# Redesigning a minibinder against 4-hydroxybenzoyl-CoA thioesterase

The target is 4-hydroxybenzoyl-CoA thioesterase from Myxococcota: MVSLDRPIKFEDVDAANIVFFARFLNYAHEAMERFFAPLDGGYAGLILERRIGLPAVRVEADYAAPVRYGQALRIETSVVRIGRRSATLRYRMHRAHDGVLSAELRHTVVTTDLVQLVSVPMPEDVRALLGAHLELEQAPSSAGQPA

The starting design is a 94-residue minibinder: GGSLTISIFADKEEKRLKIIMEYDTKKALFRFAAELIQDKDDPYRKRLVIEAKKEDYDDDDDDDDLLLFFLLFYFFLEFVLEYISFLMPLFGFR

Predicted complex (target, then binder):
Amino acid sequence: MVSLDRPIKFEDVDAANIVFFARFLNYAHEAMERFFAPLDGGYAGLILERRIGLPAVRVEADYAAPVRYGQALRIETSVVRIGRRSATLRYRMHRAHDGVLSAELRHTVVTTDLVQLVSVPMPEDVRALLGAHLELEQAPSSAGQPA
Amino acid sequence: GGSLTISIFADKEEKRLKIIMEYDTKKALFRFAAELIQDKDDPYRKRLVIEAKKEDYDDDDDDDDLLLFFLLFYFFLEFVLEYISFLMPLFGFR
């Protein structure tokens, strides 16, 4: 699991001083970039040098409590599923000041060659990094085990 | 060319709003959907699901439309999510 502390910016809130719910998609993307930082060249190297993208094809978000300017989110990123060409990441976002869950998001991404614009098998180093943060409930029975 | 269809489904009693954009390129159907469900008792509790699907009509033709698919999904995300806040009051959401 990889953590990111994200202070709420003034631009993130509406007139009622509450983060607009779509902004949480941006927070999840920031957490994903942090998650892939251990790769050689980081997330930027994956995109710019290796030309491998992780476009989302499904996003699920459950919003549980508001967060306001002057507060921060602690975002914990883990992996729910690893496929041959896809993965699902989970982002649990708690308010830093009181620990209340604000939102939980899930991204399903597809490893994509950005030159040919086709899905590709997940590179071994990407798979290994995802596998290091795979949740135990994902492990047990059928597909999705490492090989 | 292609044909574009945008559909909006709203249910004020169930606090549900769904936006579907379909683009038929004649080689493939692109479908982008966003659905927002707000809890009836707590307006801060919501569920949002966004999905993009591409279904090719021909079985194994190489897909020259994948760039367009991702560009349209990007614009769907930016356009729809920005306009959801405008649509929400019209359909009784908070």
């Amino acid at each position: 699991m990889v953590s990111l502390d994200r202070p709420i910016k003034f631009e993130d809130v509406d007139a009622a001083n509450i983060v607009f719910f779509a902004r949480f998609l941006n927070y999840a993307h920031e957490a994903m970039e942090r998650f892939f930082a251990p790769l050689d060249g980081g997330y930027a190297g994956l995109i710019l040098e290796r030309r491998i993208g992780l476009p989302a094809v499904r996003v699920e978000a459950d919003y549980a409590a508001p967060v306001r300017y002057g507060q921060a989110l602690r975002i914990e990123t883990s992996v729910v599923r690893i496929g041959r060409r896809s993965a699902t990441l989970r982002y649990r976002m708690h308010r830093a000041h009181d620990g209340v869950l604000s939102a939980e998001l899930r991204h399903t991404v597809v490893t994509t060659d950005l030159v040919q614009l086709v899905s590709v098998p997940m590179p071994e180093d990407v798979r290994a990094l995802l596998g290091a943060h795979l949740e135990l409930e994902q492990a047990p029975s059928s597909a999705g085990q490492p090989a | 060319g292609g044909s574009l269809t945008i559909s909006i489904f709203a249910d004020k009693e169930e606090k549900r709003l769904k936006i579907i954009m379909e683009y038929d390129t004649k080689k493939a159907l692109f479908r982008f959907a966003a659905e927002l469900i707000q809890d009836k008792d707590d307006p801060y509790r919501k569920r949002l699901v966004i999905e993009a699907k591409k279904e090719d009509y021909d079985d194994d033709d190489d897909d020259d439309d994948l760039l367009l698919f991702f560009l349209l999904f990007y614009f769907f995300l930016e356009f729809v999510l920005e306009y959801i806040s405008f649509l929400m009051p019209l359909f009784g959401f908070r």

Every structure and every outcome below was computed with a model; nothing was measured at the bench.

1. R45F/K46N/E51Q. The starting design is the first reference. In it, the binder's loop residue R45 packs against the target's A64. K46, on binder strand 4, lies on the target's Y63 and pairs with it through a backbone hydrogen bond. E51, farther along that strand, forms a salt bridge with the target's R58. R45F/K46N/E51Q: a much worse binder, by prediction. Yet most contacts survive: F45 covers the target's Y63 and A64, N46 keeps the backbone bond and leans on F21, and Q51 hydrogen-bonds to R58. One plausible reason is the loss of two positive charges, at 45 and 46, near the target's acidic E60 and D62. The starting design remains the reference.

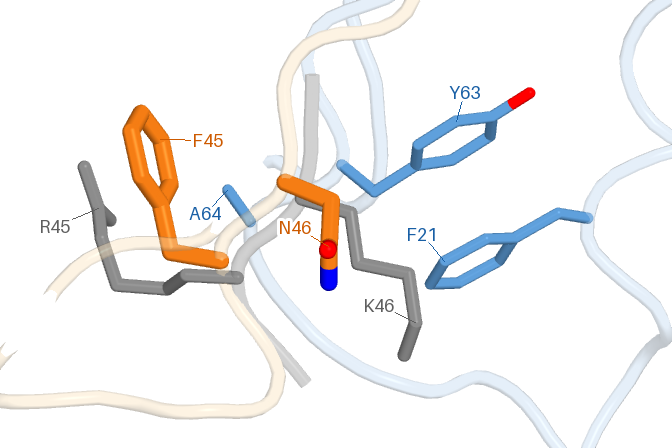
R45F and K46N near the target's F21, Y63 and A64, with old side chains in gray, new ones in orange and target residues in blue. In every panel, a dashed line is a polar contact in that particular model; only those that persist from model to model count as bonds in the text.

2. L36V/K46R/E51G/L81M. L36, on binder strand 3, packs on the target's F21, and the helix residue L81 sits against A22 and L25. K46 and E51 hold Y63 and R58 as before. Entry for the L36V/K46R/E51G/L81M variant of this binder. Predicted verdict: equivalent binder. R46 keeps its hold on Y63 and also reaches F21, while M81 keeps both its partners and adds F21. V36 loses steady contact, and G51 only grazes V57 and R58. Arginine probably substitutes well for lysine because it keeps the positive charge. Losing the E51 salt bridge is evidently tolerable in this combination. The reference does not change.

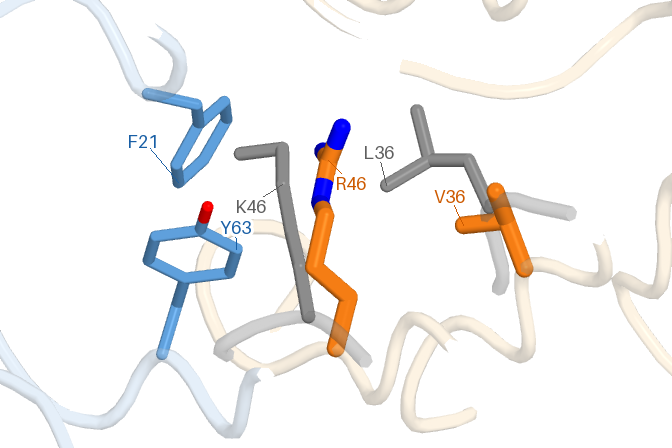
L36V and K46R beside the target's F21 and Y63.

3. L36M/K46P/E51L/F70L. Three of these positions are familiar: L36 on F21, K46 paired with Y63, and E51 bridged to R58. The fourth, F70 on the binder's helix, packs on the target's P55. Our calculations indicate that L36M/K46P/E51L/F70L strongly disfavors complex formation with the target. The model finds no placement it trusts, so the new contacts can't be read. Proline is a likely contributor, since it fits poorly in a strand that pairs through its backbone, but the four substitutions are not separated. The starting design stays in place.

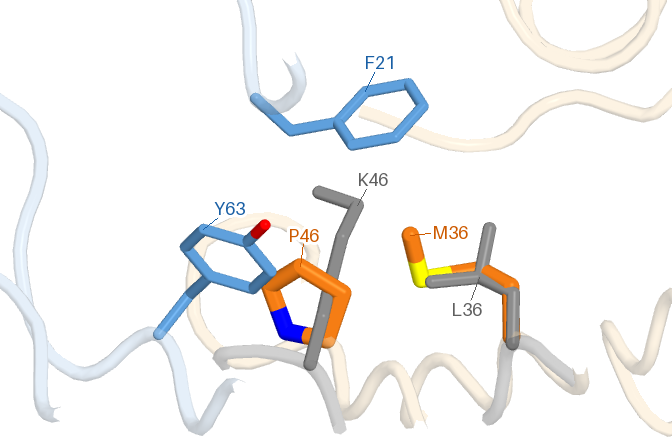
L36M and K46P, shown with the target's F21 and Y63.

4. S7K/I50F/D59G. S7, on strand 1, and D59, in a loop, have no steady contact with the target. I50, on strand 4, makes a backbone hydrogen bond with the target's V59. S7K/I50F/D59G: a better binder, by prediction. F50 keeps the backbone bond, and its side chain now packs on V59 as well. K7 and G59 still touch nothing steadily. Nearby, the binder's Y44 moves off the target's I18 and onto F21, Y63 and A64. The larger, greasy aromatic ring at 50 may explain the gain, though it was not tried alone. All three substitutions carry forward, and this design becomes the reference.

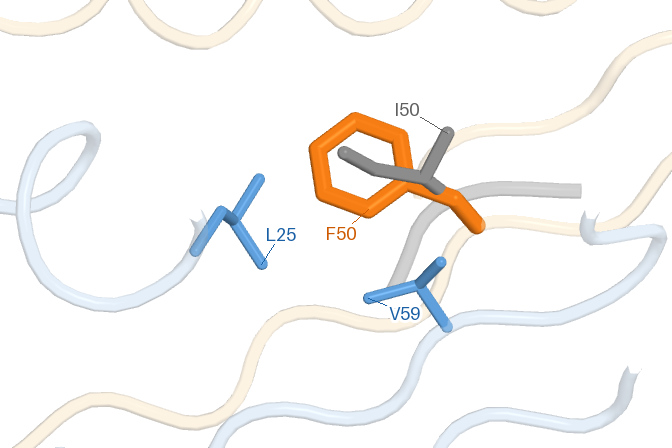
I50F against the target's L25 and V59.

5. K12E/L67F/F70Y. K12 is a loop residue without steady target contact. L67 and F70 both lie on the helix, the first packing on the target's L117 and the second on P55. Entry for the K12E/L67F/F70Y variant of this binder. Predicted verdict: equivalent binder. F67 only grazes L117, Y70 still packs on P55, and E12 remains without a partner. Tyrosine probably serves at 70 because it is aromatic too. The reference stays as it was.

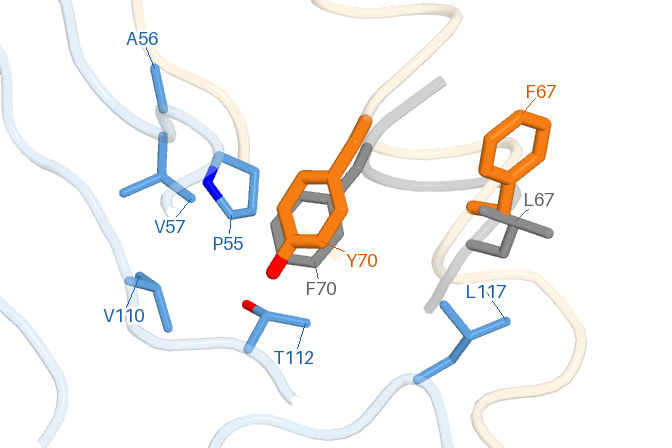
L67F and F70Y, with the target's P55, A56, V57, V110, T112 and L117.

6. E51R/A52W/L66Q/L77N. E51 bridges to the target's R58, and its neighbor A52 packs on V57 while sharing a backbone hydrogen bond with it. On the helix, L66 packs on L117 and V118, and L77 grazes V59. Our calculations indicate that E51R/A52W/L66Q/L77N strongly disfavors complex formation with the target. R51 now faces the like charge of R58, a probable source of repulsion. W52 keeps its packing but loses the backbone bond, and Q66 keeps only V118. N77 gains a hydrogen bond to the backbone of A56, which does not rescue the design. The reference holds.

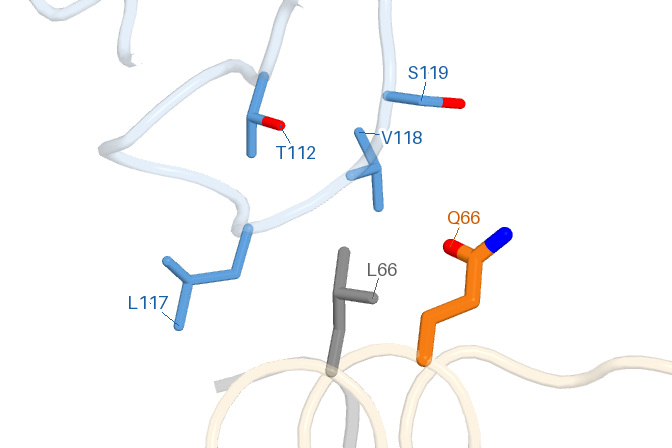
L66Q near the target's T112, L117, V118 and S119.

7. S3T/F50L/F69H/F70Y. S3, on strand 1, has no steady contact. F50 packs on the target's V59 and bonds to it through the backbone, F69 on the helix grazes V57, and F70 packs on P55. S3T/F50L/F69H/F70Y: a worse binder, by prediction. L50 keeps both of its contacts and Y70 stays on P55, while H69 loses its slight touch and T3 gains none. The contacts explain little here. Leucine's smaller, non-aromatic side chain may suit position 50 less well. The reference is unchanged.

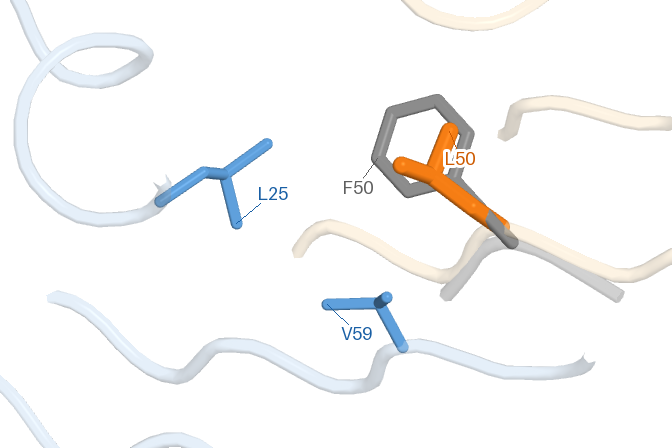
F50L, with the target's L25 and V59.

8. L48M/L66E/F69Y. L48, on strand 4, packs on the target's Y63 and makes a backbone hydrogen bond with A61. L66 packs on L117 and V118, and F69 grazes V57. Entry for the L48M/L66E/F69Y variant of this binder. Predicted verdict: equivalent binder. M48 keeps both contacts and adds F21, E66 holds L117 but releases V118, and Y69 still grazes V57. Methionine probably replaces leucine smoothly because both are greasy and similar in size. The reference remains.

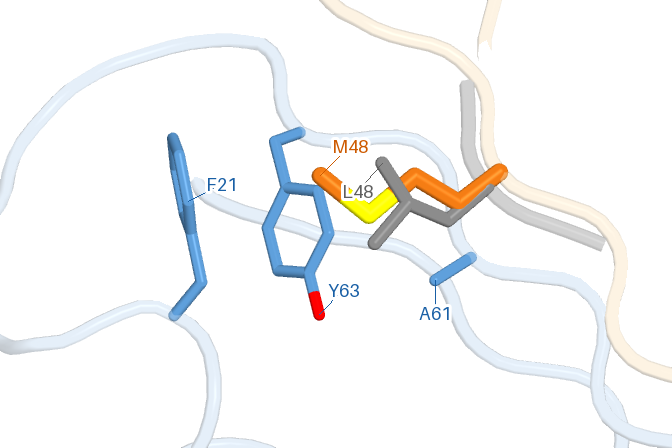
L48M beside the target's F21, A61 and Y63.

9. Y44F/L48V/F50Q/L67A. The loop residue Y44 is well connected: it packs on the target's F21, Y63, A64, A65 and P66, and its side chain hydrogen-bonds to the backbone of A65. L48 packs on Y63, F50 on V59 and L67 on L117. Our calculations indicate that Y44F/L48V/F50Q/L67A strongly disfavors complex formation with the target. No dependable placement emerges, so there are no new contacts to describe. A likely reason is the combined loss of greasy bulk at 48, 50 and 67, with Y44's polar hydroxyl gone too. The same reference continues.

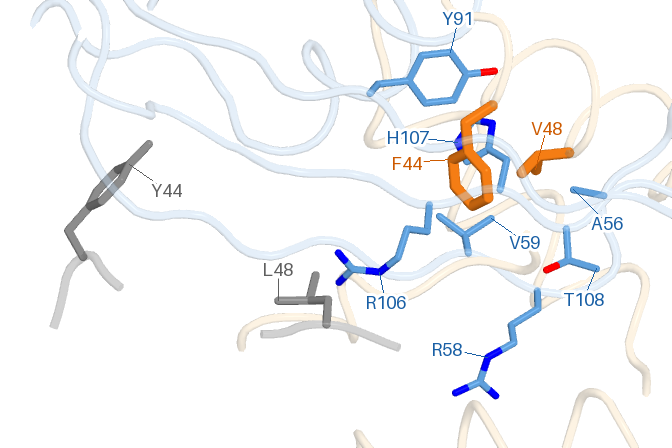
Y44F and L48V, laid onto the earlier design's pose, near the target's A56, R58, V59, Y91, R106, H107 and T108.

10. L66E/L67F/L77I/S85R. These four positions line the helix. L66 packs on the target's L117 and V118, L67 on L117, and L77 grazes V59, while S85 has no steady contact. L66E/L67F/L77I/S85R: a better binder, by prediction. E66 keeps V118 and adds S119, with hydrogen bonds to both its side chain and its backbone. F67 stays on L117, I77 grazes L25 and V59, and R85 now packs on F20. Glutamate's polar match with S119 may help, but L66E and L67F each appeared earlier in designs predicted to be no better, so the gain belongs to the set. All four carry forward in the new reference.

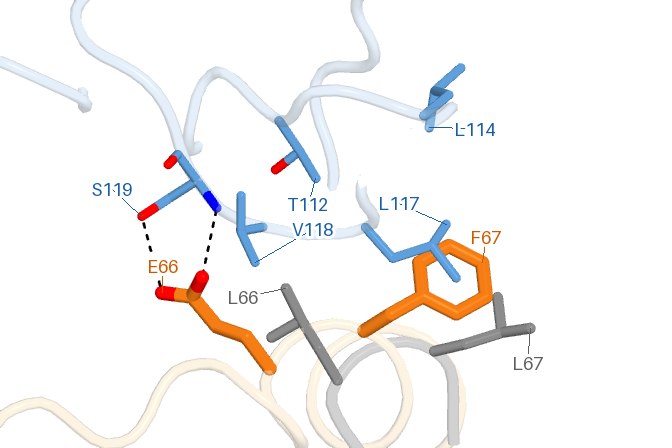
L66E and L67F around the target's T112, L114, L117, V118 and S119.

11. D41E/K54I/F70Y. D41, in a loop, and K54, on strand 4, have no steady target contact. F70 now packs on the target's P55, V57, V110 and T112. Entry for the D41E/K54I/F70Y variant of this binder. Predicted verdict: equivalent binder. Y70 gives up T112 but keeps the other three, and E41 and I54 touch nothing steadily. The shared aromatic ring probably accounts for the tolerance at 70. The reference stands.

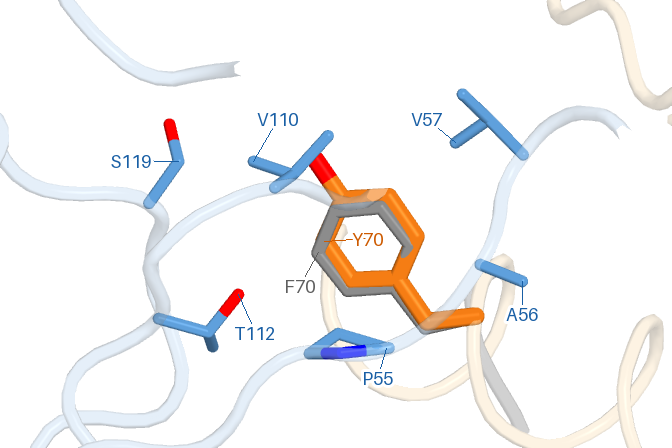
F70Y among the target's P55, A56, V57, V110, T112 and S119.

12. R45Y/K46Y/D63S/R85L. R45 packs on the target's A64, and K46 covers F21 and Y63 while keeping its backbone bond to Y63. The loop residue D63 grazes V118, and R85 packs on F20. Our calculations indicate that R45Y/K46Y/D63S/R85L strongly disfavors complex formation with the target. Y45 gains a hydrogen bond to D62, Y46 keeps every contact of K46, and S63 grazes L117 and V118. L85 merely brushes F20. Three positive charges disappear together, which may outweigh the contacts that remain. The reference is kept.

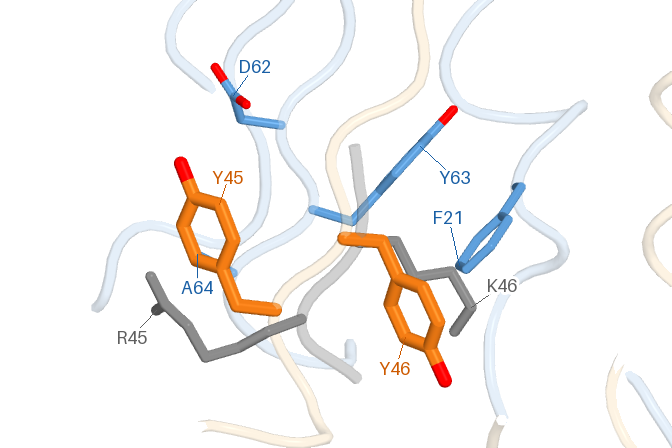
R45Y and K46Y, with the target's F21, D62, Y63 and A64.

13. I20V/D63S/F91Y. I20, on strand 2, and F91, near the end of the helix, have no steady target contact, while D63 grazes V118. I20V/D63S/F91Y: no change in binding, by prediction. S63 now packs on V118, and V20 and Y91 remain without partners. Small changes at the edge of the interface, or away from it, probably have little to disturb. The reference carries on.

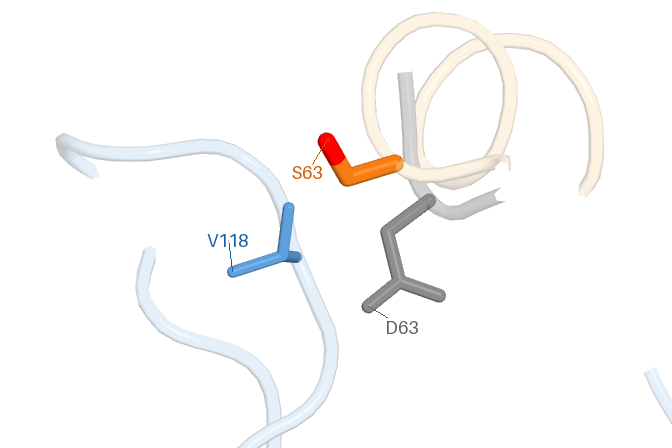
D63S next to the target's V118.

14. K46N/F67Q/F73H/R85S. K46 lies on the target's F21 and Y63, F67 on L117, F73 on A56 and V57, and R85 on F20. Entry for the K46N/F67Q/F73H/R85S variant of this binder. Predicted verdict: badly impaired binder. N46 and Q67 keep their contacts, and H73 stays on V57 with a hydrogen bond to the backbone of A56. S85 loses F20, and E66 loses its bond to the backbone of S119. Polar side chains at 67 and 73 probably suit these greasy surroundings poorly. The reference is not replaced.

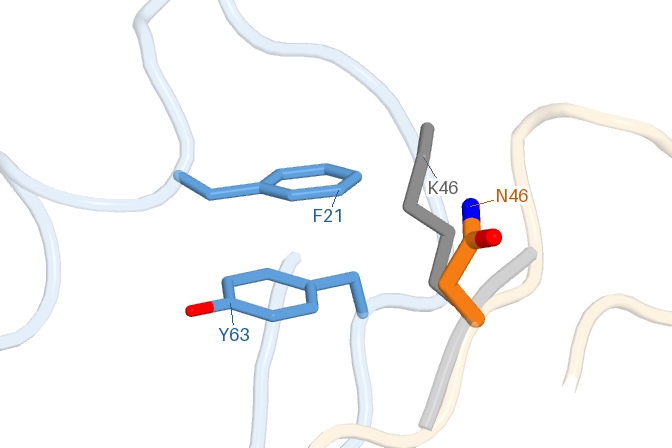
K46N over the target's F21 and Y63.

15. R45V/K46R/I84R. R45 packs on the target's A64, K46 on F21 and Y63, and the helix residue I84 on F21. Our calculations indicate that R45V/K46R/I84R disfavors complex formation with the target. V45, R46 and R84 all keep their partners, but L36 and L48 both lose F21. A charged side chain at 84 may be a poorer match for the aromatic F21 than greasy isoleucine. The reference stays.

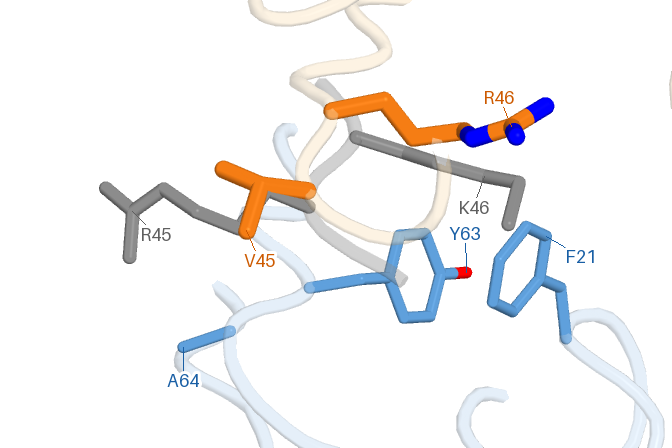
R45V and K46R, with the target's F21, Y63 and A64.

16. V49H/E51Q/F67Y/I84W. V49, on strand 4, packs on the target's E60, and E51 bridges to R58. F67 packs on L117 and I84 on F21. V49H/E51Q/F67Y/I84W: a much worse binder, by prediction. H49 keeps E60 and hydrogen-bonds to R58, as does Q51, and Y67 stays on L117. W84, however, loses steady contact, and the unchanged R47 loses its salt bridge with E60. That lost charge pairing is one likely cause. The reference keeps its place.

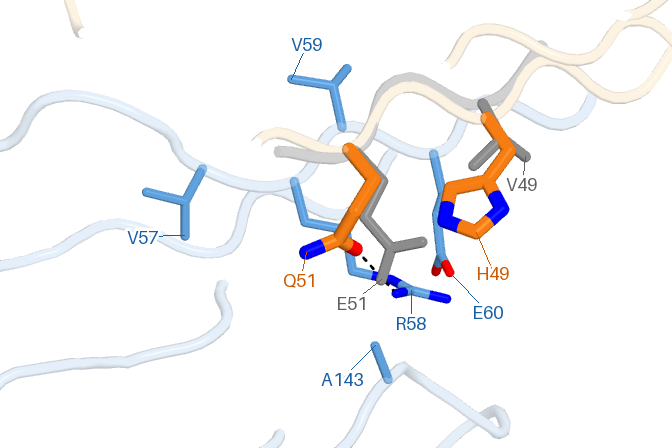
V49H and E51Q near the target's V57, R58, V59, E60 and A143.

The best design overall is the one from paragraph 10, which combines S7K/I50F/D59G with L66E/L67F/L77I/S85R and is predicted to bind better than the start: GGSLTIKIFADKEEKRLKIIMEYDTKKALFRFAAELIQDKDDPYRKRLVFEAKKEDYDGDDDDDDEFLFFLLFYFFIEFVLEYIRFLMPLFGFR

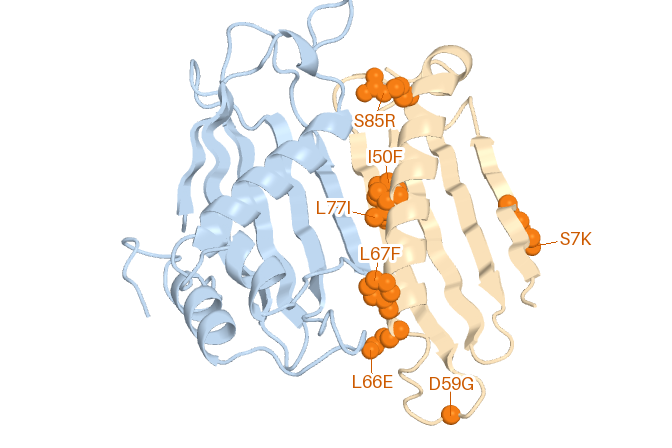
The whole final complex, with the target in pale blue, the binder in pale orange and the side chains that differ from the start as orange spheres.

## What this target wants from a binder

The predictions favor a binder strand that pairs with the target's strand from V57 to Y63, flanked by a greasy helix. Positions 46, 48, 50 and 52 supply the backbone pairing. At 50, phenylalanine looks best: leucine and glutamine both appeared in designs that lost ground, though never alone. At 48, leucine or methionine seems suitable.

Positive charge appears useful at 45 and 46. Every replacement of R45 came in a losing design, and so did K46 changed to asparagine, proline or tyrosine. Arginine at 46 did no harm in one set and sat in a weaker one in another. R47, never changed, bridges the target's E60 and D62. E51 pairs with R58, and arginine there invites repulsion, yet glycine was tolerated once, so the salt bridge may not be essential.

On the helix, 67, 70, 73 and 84 call for greasy side chains. Phenylalanine or tyrosine works at 70, while polar or charged replacements at 67, 73 and 84 came only in losing sets, as did tryptophan at 84. Position 66 can take glutamate, which can reach S119, and arginine at 85 can cover F20. Because most substitutions arrived together, these are leanings, best checked one at a time.